# Reading a nanobody interface with a DUF306 protein

The starting design is a nanobody whose three binding loops rest on a largely loop-built surface of a DUF306 domain-containing protein from Alphaproteobacteria. All structures and effects on binding described here are computed, not measured in an experiment.

Target sequence: MKHRVLAAISLGVFTLAGSAWADEDDWSGLYKGLDILDGSIDYLSISRTDAETYELRIIPSVISLCQTGRGWIVADGVLNDEGNMLRQNGRVFCEGEQPNDVPDRVLSREKETGIIRYGATDDKRPLVYHKVSSD

Starting nanobody: EVQLVESGGGLVQPGGSLRLSCTTSTSNFIPKIMGWYRQAPGKQRELVASITILGSAEYADSMKGRFTISRDNARNTVFLEMNNLTTEDTAVYYCNAATYDPGGNIVDYWGQGTQVTVSS

Modelled complex:
């Protein structure tokens, strides 16, 4: 394989502050989960917007909140002191319908695996999302 | 406030057929799963058939070949076509729907039930 040019790396490496937060605390990424009711695949996209704030997109293959089954959810994410994320200000966008608000939700993430648990209920296993490998 | 309304039950002779239907009357949800359960006197409620929003159907072993489940997602209606009925099919038949609420919790809804009686 051809070698990497040193000049392409030099500016990116200069940010060796190495203290504010670790990569393992960054929730950013694409995640996928299995819908346990119908077997379809749901995607969860998380993008950092500031030090402790994120934008979340939930993109189900089929979404029962929408009359056509087609739609997505957009929300804010804010890390709390316990290291969990509060998903807030969520709205569901349905094809052919006006957007609607959805309730706030708490998400947890395993630092070693990147597994996100979503939809935790007292009597049900939480919906889980696994980080998608990208090369 | 999702309500399930069953229809199509009644009295039929052995060997006969019935078609049950169930509609959600007050919801804009499309349930992830709809289906039929039944309960005969003195027995536990048992699955008859279920069908996902994607059209994948499951049947209890004893119903295979005699019963057919289908759904119309545009009208939030599920159907059960029951053929070659026997007295052992006598029961109250309940419509069921399972889905996620807007908060992402799994919720179940049940109809009031419709009586099917197979008698000569």
């Amino acid at each position: 394989m051809k070698h990497r040019v040193l000049a392409a790396i030099s500016l990116g490496v200069f940010t060796l502050a190495g203290s504010a937060w670790a990569d393992e605390d960054d929730w950013s990424g694409l995640y996928k989960g299995l819908d346990i009711l119908d077997g379809s695949i749901d995607y969860l996209s998380i993008s950092r917007t500031d030090a402790e704030t994120y934008e979340l997109r939930i993109i189900p293959s089929v979404i029962s909140l929408c009359q056509t089954g087609r739609g997505w959810i957009v929300a804010d994410g804010v890390l709390n002191d316990e290291g969990n994320m509060l998903r807030q200000n969520g709205r569901v966008f349905c094809e052919g319908e006006q957007p609607n608000d959805v309730p706030d939700r708490v998400l947890s993430r395993e630092k070693e695996t990147g597994i996100i648990r979503y939809g935790a209920t007292d009597d049900k296993r939480p919906l889980v999302y696994h980080k998608v490998s990208s090369d | 406030e999702v309500q399930l309304v069953e229809s199509g039950g009644g009295l039929v002779q052995p060997g006969g057929s019935l078609r049950l239907s169930c509609t959600t009357s007050t919801s804009n949800f499309i349930p992830k799963i709809m289906g039929w359960y039944r309960q005969a006197p003195g027995k536990q409620r048992e699955l008859v058939a279920s069908i996902t929003i994607l059209g994948s159907a499951e049947y209890a072993d004893s119903m295979k070949g005699r019963f057919t489940i289908s759904r119309d997602n545009a009208r939030n209606t599920v159907f059960l076509e029951m053929n070659n009925l026997t007295t052992e099919d006598t029961a109250v038949y309940y419509c069921n729907a399972a889905t996620y609420d807007p908060g992402g919790n799994i919720v179940d809804y049940w109809g009031q039930g419709t009586q099917v009686t197979v008698s000569s």

Numbering is sequential along each chain, with no antibody scheme applied. In the binder's CDR1, Lys32 forms salt bridges with target Asp35 and Asp38, while Phe29 and Ile30 lie along the target stretch from Ser64 to Gln67. CDR2 rests against target Asp38 and Val62. In CDR3, Tyr100 and Ile106 both meet target Leu37, and binder Gly103 and Asn105 hydrogen-bond to target Arg105.

Each step makes one or more replacements in the template, meaning the best binder design so far.

## The CDR1 edge and CDR2

Step 1. What does p.Asn28Ser do in CDR1?

Result: It is predicted to be harmless, with no clear gain, so the template stays. Binder Asn28 only grazes target Gln67, and serine has similarly faint contact with target Leu65, Cys66 and Gln67. There seems to be little to lose by shortening this polar side chain.

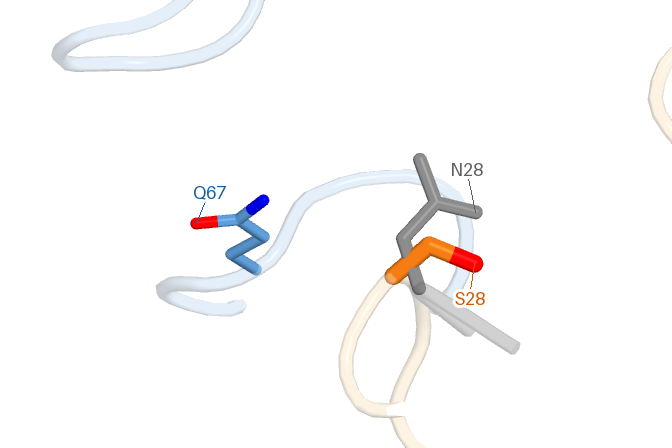
The p.Asn28Ser site near target Gln67, with the old side chain in gray, the new one in orange and the target in blue. These views use one predicted model apiece and draw its polar contacts as dashes; the discussion ignores those that don't recur across predictions.

Step 2. How does p.Leu54Pro fare in CDR2?

Result: It brings a large predicted loss and is dropped. Binder Leu54 rests against target Val62, whereas the proline variant cannot be placed reliably on the target. Proline has less reach and restricts the backbone, either of which could upset the loop's fit.

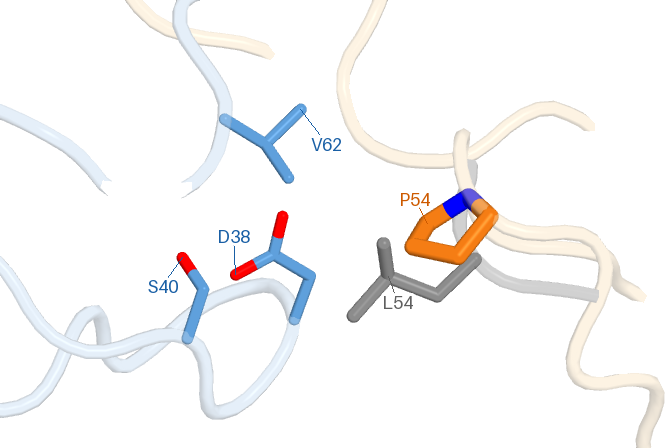
The p.Leu54Pro site with target Asp38, Ser40 and Val62.

Step 3. What follows from p.Asn28Leu in CDR1?

Result: It is predicted to diminish binding and is not kept. Leucine skims target Leu65, Cys66 and Gln67 much as serine does, but binder Ile106 loses contact with target Ile36. This edge position may prefer a polar residue, though its own contacts do not explain the loss.

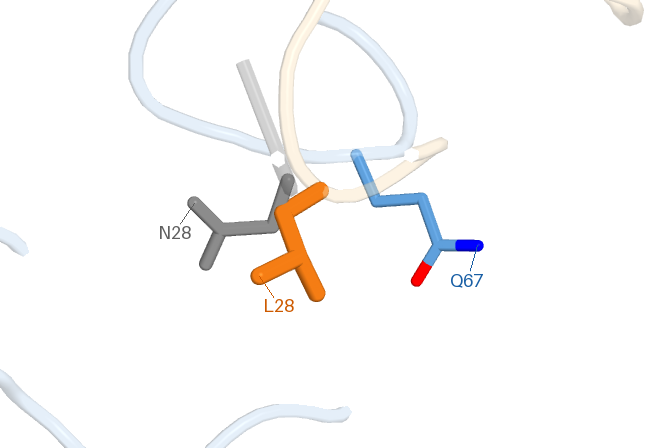
A view of p.Asn28Leu beside target Gln67.

## Where the three loops meet the target

Step 4. What happens when p.Ile30Thr in CDR1 accompanies p.Ile106Tyr in CDR3?

Result: The pair is predicted to be very harmful and is discarded. In the template, Ile30 shares a backbone hydrogen bond with target Ser64 and leans on target Gln67, while binder Ile106 meets target Ile36, Leu37 and Lys124. The variant has no dependable binding arrangement. Threonine's polarity, tyrosine's bulk or both could be responsible.

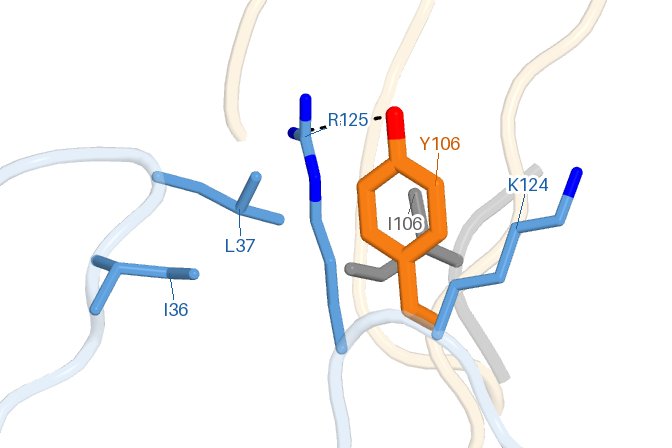
The p.Ile106Tyr site with target Ile36, Leu37, Lys124 and Arg125.

Step 5. How do p.Phe29Trp in CDR1 and p.Asn105Asp in CDR3 fare together?

Result: They give a predicted gain and become the template. Binder Asn105 hydrogen-bonds to target Arg105 and touches target Thr121; aspartate trades these contacts for a salt bridge with that arginine. Binder Phe29 sits against target Leu65, whereas tryptophan only brushes target Ser64, Leu65 and Cys66. Elsewhere, binder Ser27 gains a backbone hydrogen bond to target Gln67, and binder Ile33 loses contact with target Leu37. The new charge pairing is a plausible cause, but neither replacement is tested alone.

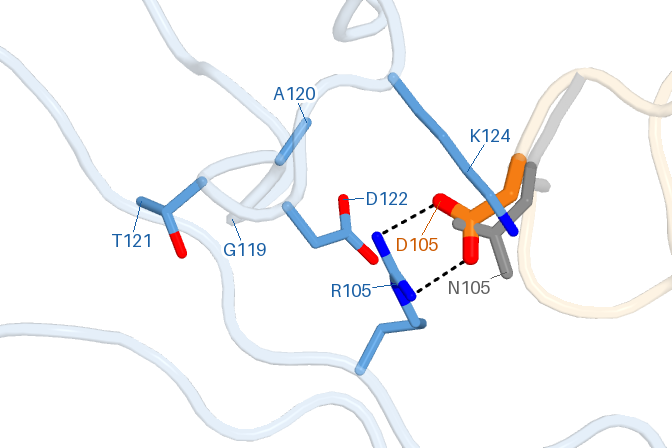
The p.Asn105Asp site with target Arg105, Gly119, Ala120, Thr121, Asp122 and Lys124.

Step 6. What comes of p.Leu54Tyr in CDR2 with p.Tyr100Phe in CDR3?

Result: A large predicted loss leaves the template unchanged. Binder Tyr100 hydrogen-bonds to target Asp35 and the backbone of target Ile36, and nestles against target Asp35, Leu37 and Leu127. Binder Leu54 now only skims target Asp38, Ser40 and Val62. The variant's placement is uncertain, perhaps because phenylalanine lacks the hydrogen-bonding hydroxyl, although the added ring at position 54 could also matter.

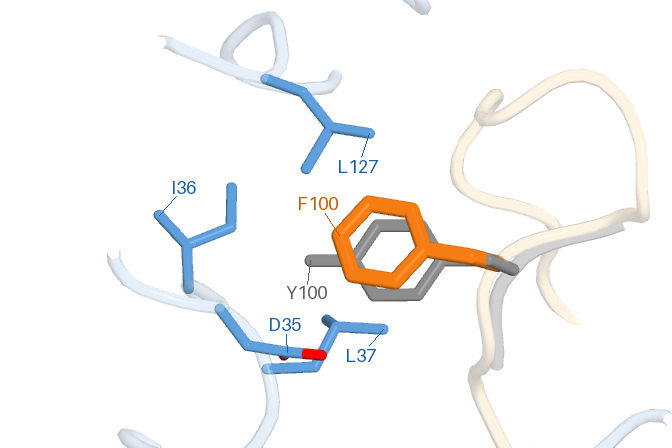
A view of p.Tyr100Phe with target Asp35, Ile36, Leu37 and Leu127.

Step 7. What is the effect of p.Lys32Tyr in CDR1?

Result: It is predicted to diminish binding sharply and is set aside. Besides bridging target Asp35 and Asp38, binder Lys32 hydrogen-bonds to the backbone of target Val62 and lies against target Leu37 and Ser64. No convincing complex emerges with tyrosine, probably because a neutral ring cannot replace a positive charge between acidic side chains.

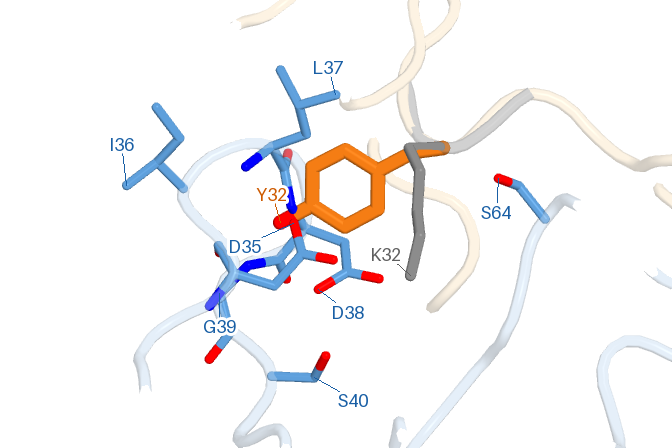
The p.Lys32Tyr variant laid onto the template's pose, with target residues including Asp35, Leu37, Asp38 and Ser64.

Step 8. How does CDR3 respond to p.Tyr100Val with p.Pro102Lys?

Result: The predicted loss is large, and neither is kept. Binder Pro102 normally contacts target Leu65, Val102 and Pro103, but this variant cannot be positioned with confidence. Valine lacks tyrosine's reach and hydroxyl, while lysine puts a flexible, charged chain at a nonpolar patch. Either change might account for the outcome.

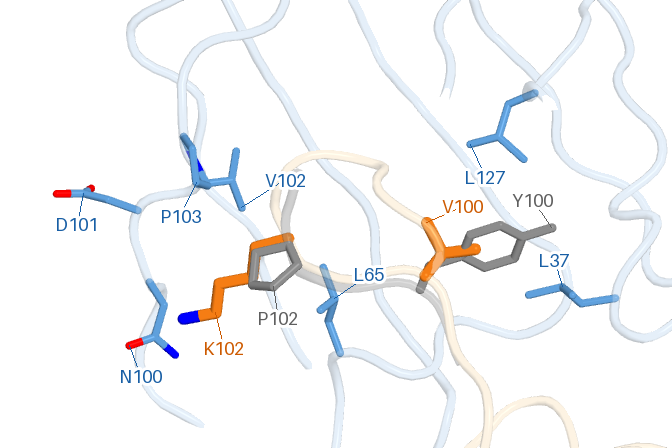
The p.Tyr100Val and p.Pro102Lys sites with target residues including Leu37, Leu65, Val102, Pro103 and Leu127.

Step 9. What does p.Tyr100Ile do in CDR3?

Result: It is predicted to be very harmful, so tyrosine stays. Isoleucine still touches target Leu37 and Leu127 but makes no hydrogen bonds to target Asp35 or Ile36. The bond from binder Ser27 to target Gln67 also disappears. Hydrophobic contact alone appears insufficient here, which fits the phenylalanine and valine variants too.

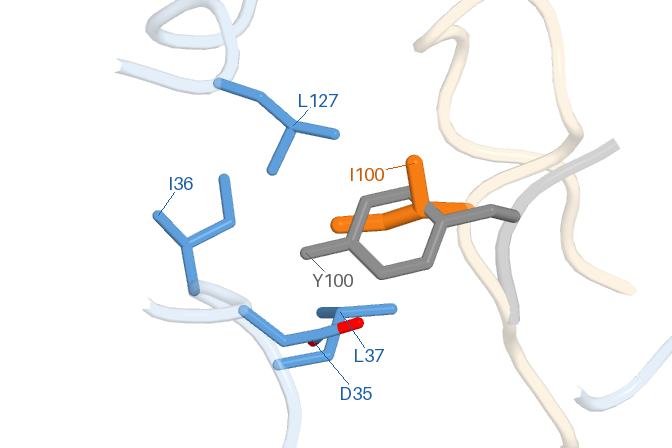
A view of p.Tyr100Ile with target Asp35, Ile36, Leu37 and Leu127.

Step 10. What follows from p.Ile30Phe in CDR1 with p.Ile106Phe in CDR3?

Result: Predicted binding falls steeply, and the pair is dropped. The template's Ile30 lies along target Ser64 and Gln67, and its Ile106 covers target Ile36 and Leu37. With rings at both positions, no reliable placement is found. These sites may favor compact aliphatic side chains, but as in step 4 their roles cannot be separated.

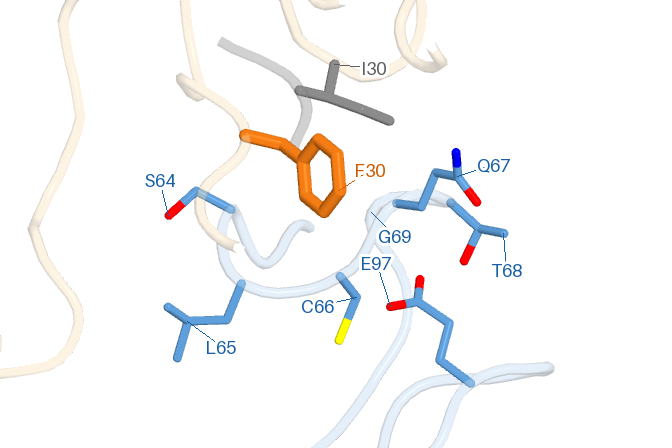
The p.Ile30Phe site with target Ser64 through Gly69 and Glu97.

Step 11. How does p.Gly103Thr fare in CDR3?

Result: It causes a large predicted loss, and glycine remains. Binder Gly103 makes a backbone hydrogen bond to target Arg105, while the threonine variant has no trustworthy fit. A branched side chain may crowd the site or disfavor the loop shape that presents this bond.

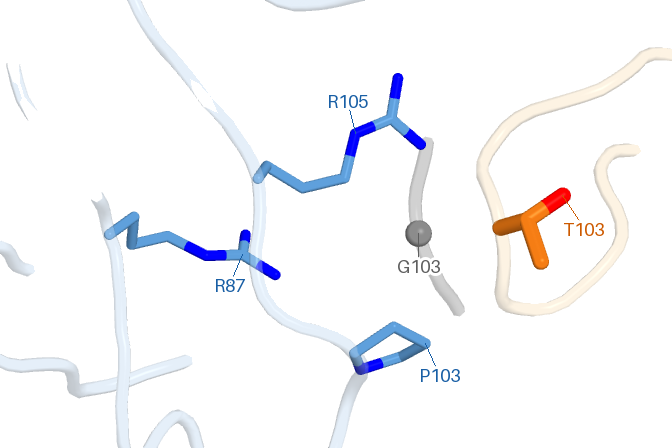
A view of p.Gly103Thr with target Arg87, Pro103 and Arg105.

Step 12. What happens with p.Lys32Val in CDR1?

Result: This replacement is predicted to be very harmful and is not adopted. The modelled complex becomes unreliable. Short, uncharged valine cannot reproduce lysine's salt bridges to target Asp35 and Asp38, which suggests that bulk is not tyrosine's only problem in step 7.

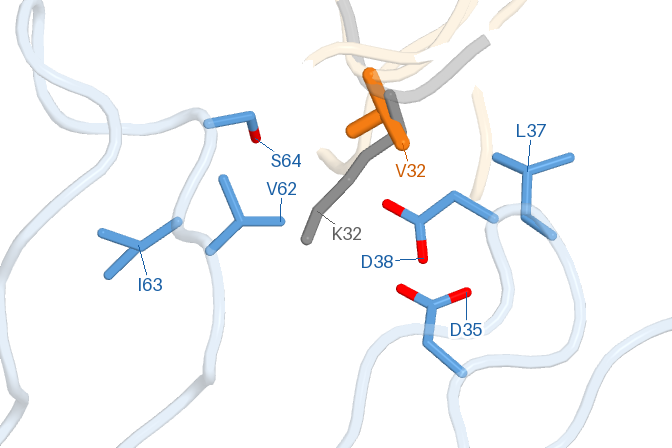
The p.Lys32Val site with target Asp35, Leu37, Asp38, Val62, Ile63 and Ser64.

## Around target Asp38

Step 13. What comes of p.Trp29Phe in CDR1 with p.Ile53Val in CDR2?

Result: The pair is predicted to boost binding and forms the new template. Restored binder Phe29 settles against target Leu65, which tryptophan only brushes. Binder Val53 keeps isoleucine's contacts with target Asp38 and Val62, and binder Ser27 loses its bond to target Gln67. Closer packing at position 29 may help, as may a smaller residue at 53, but neither can be credited alone.

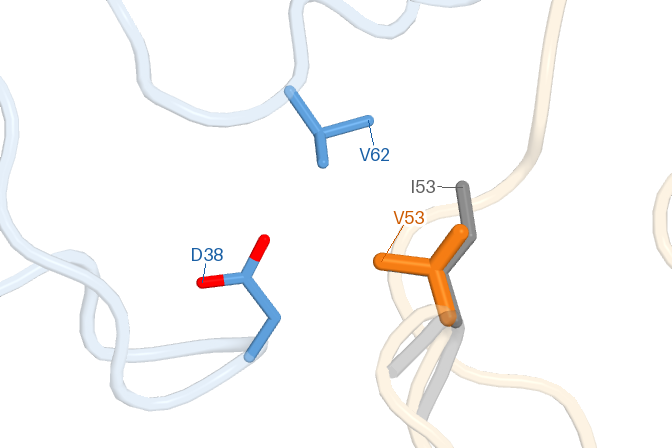
A view of p.Ile53Val with target Asp38 and Val62.

Step 14. What does p.Thr52Asn do in CDR2?

Result: A large loss is predicted, so threonine stays. Both side chains lie against target Asp38, and the contacts do not explain the difference. Threonine's branched shape might help support the loop.

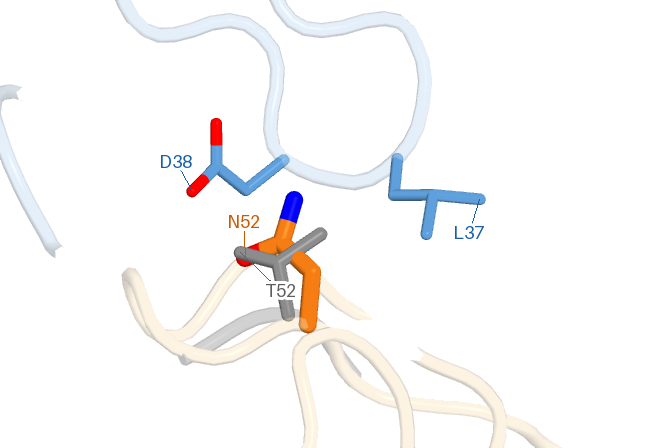
The p.Thr52Asn site with target Leu37 and Asp38.

Step 15. How do p.Lys32Arg in CDR1 and p.Asp105Met in CDR3 fare together?

Result: They are predicted to diminish binding greatly and are discarded. The variant finds no well-defined position on the target. Arginine keeps the positive charge, but its broader tip may fit poorly between target Asp35 and Asp38. Methionine cannot form the salt bridge with target Arg105, so arginine need not be the cause.

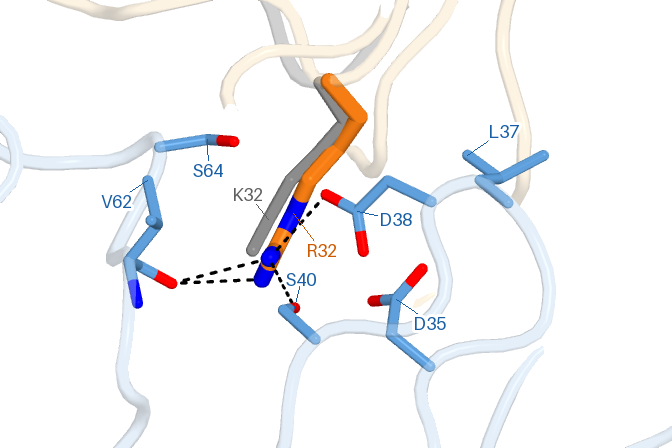
A view of p.Lys32Arg with target Asp35, Leu37, Asp38, Ser40, Val62 and Ser64.

## Along CDR1

Step 16. What does p.Asn28Ser do in the current template?

Result: Predicted binding is about the same, and the template keeps asparagine. Either residue only grazes target Leu65, Cys66 and Gln67, consistent with a peripheral position that accepts both small polar side chains.

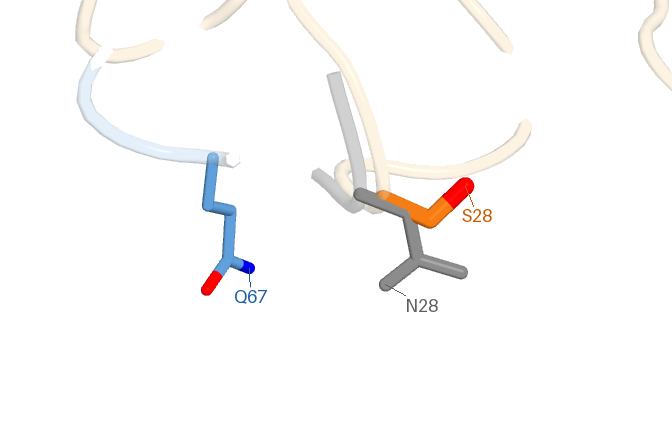
The p.Asn28Ser site beside target Gln67.

Step 17. What is the effect of p.Pro31Ile in CDR1?

Result: It is predicted to be helpful and enters the template. Neither residue makes steady contact with the target, and binder Thr99 loses its hydrogen bond to target Ser64, so the contacts do not explain the gain. Removing proline's constraint may let the neighboring binder residues Ile30 and Lys32 settle more favorably.

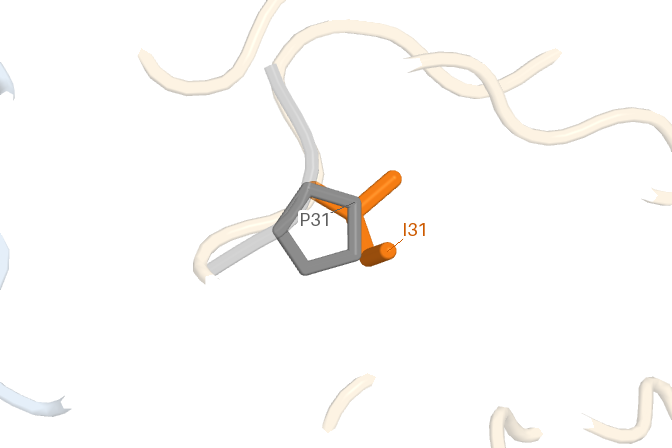
The p.Pro31Ile site, with no target residue close enough to be drawn.

## The whole interface

The best design comes from step 17 and differs from the start by p.Pro31Ile, p.Ile53Val and p.Asn105Asp. Its predicted gain over the start is large, although confidence in the modelled interface is only moderate.

Final nanobody: EVQLVESGGGLVQPGGSLRLSCTTSTSNFIIKIMGWYRQAPGKQRELVASITVLGSAEYADSMKGRFTISRDNARNTVFLEMNNLTTEDTAVYYCNAATYDPGGDIVDYWGQGTQVTVSS

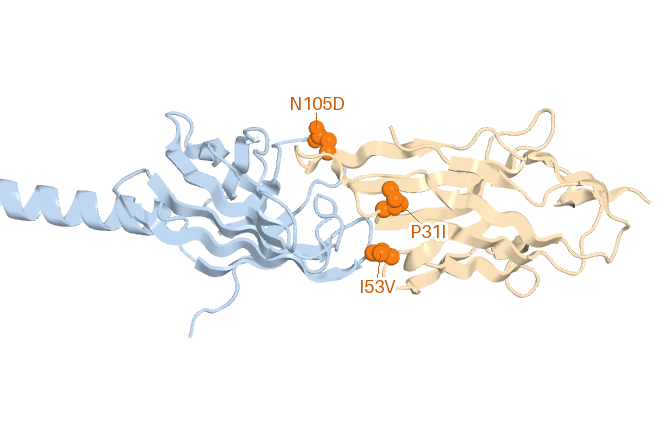
The whole final complex, with the target in pale blue, the binder in pale orange and side chains that differ from the start as orange spheres.

The predictions favor a binder that complements the target's charged groups. Binder Lys32 pairs with target Asp35 and Asp38, and binder Tyr100 combines a hydrogen bond to target Asp35 with packing against target Leu37 and Leu127. Facing target Arg105, the favored design has glycine at position 103 and aspartate at 105, though the evidence for aspartate comes only from paired replacements.

Around this core, the favored binder keeps nonpolar Phe29, Ile30, Val53, Leu54, Pro102 and Ile106, most of them also tested only in pairs. It prefers threonine to asparagine at 52 and isoleucine to proline at 31, and accepts asparagine or serine at 28. The predictions argue against removing the charge at 32 or the hydroxyl-bearing ring at 100, placing threonine at 103, proline at 54 or leucine at 28, and putting aromatic rings at 30 and 106 together.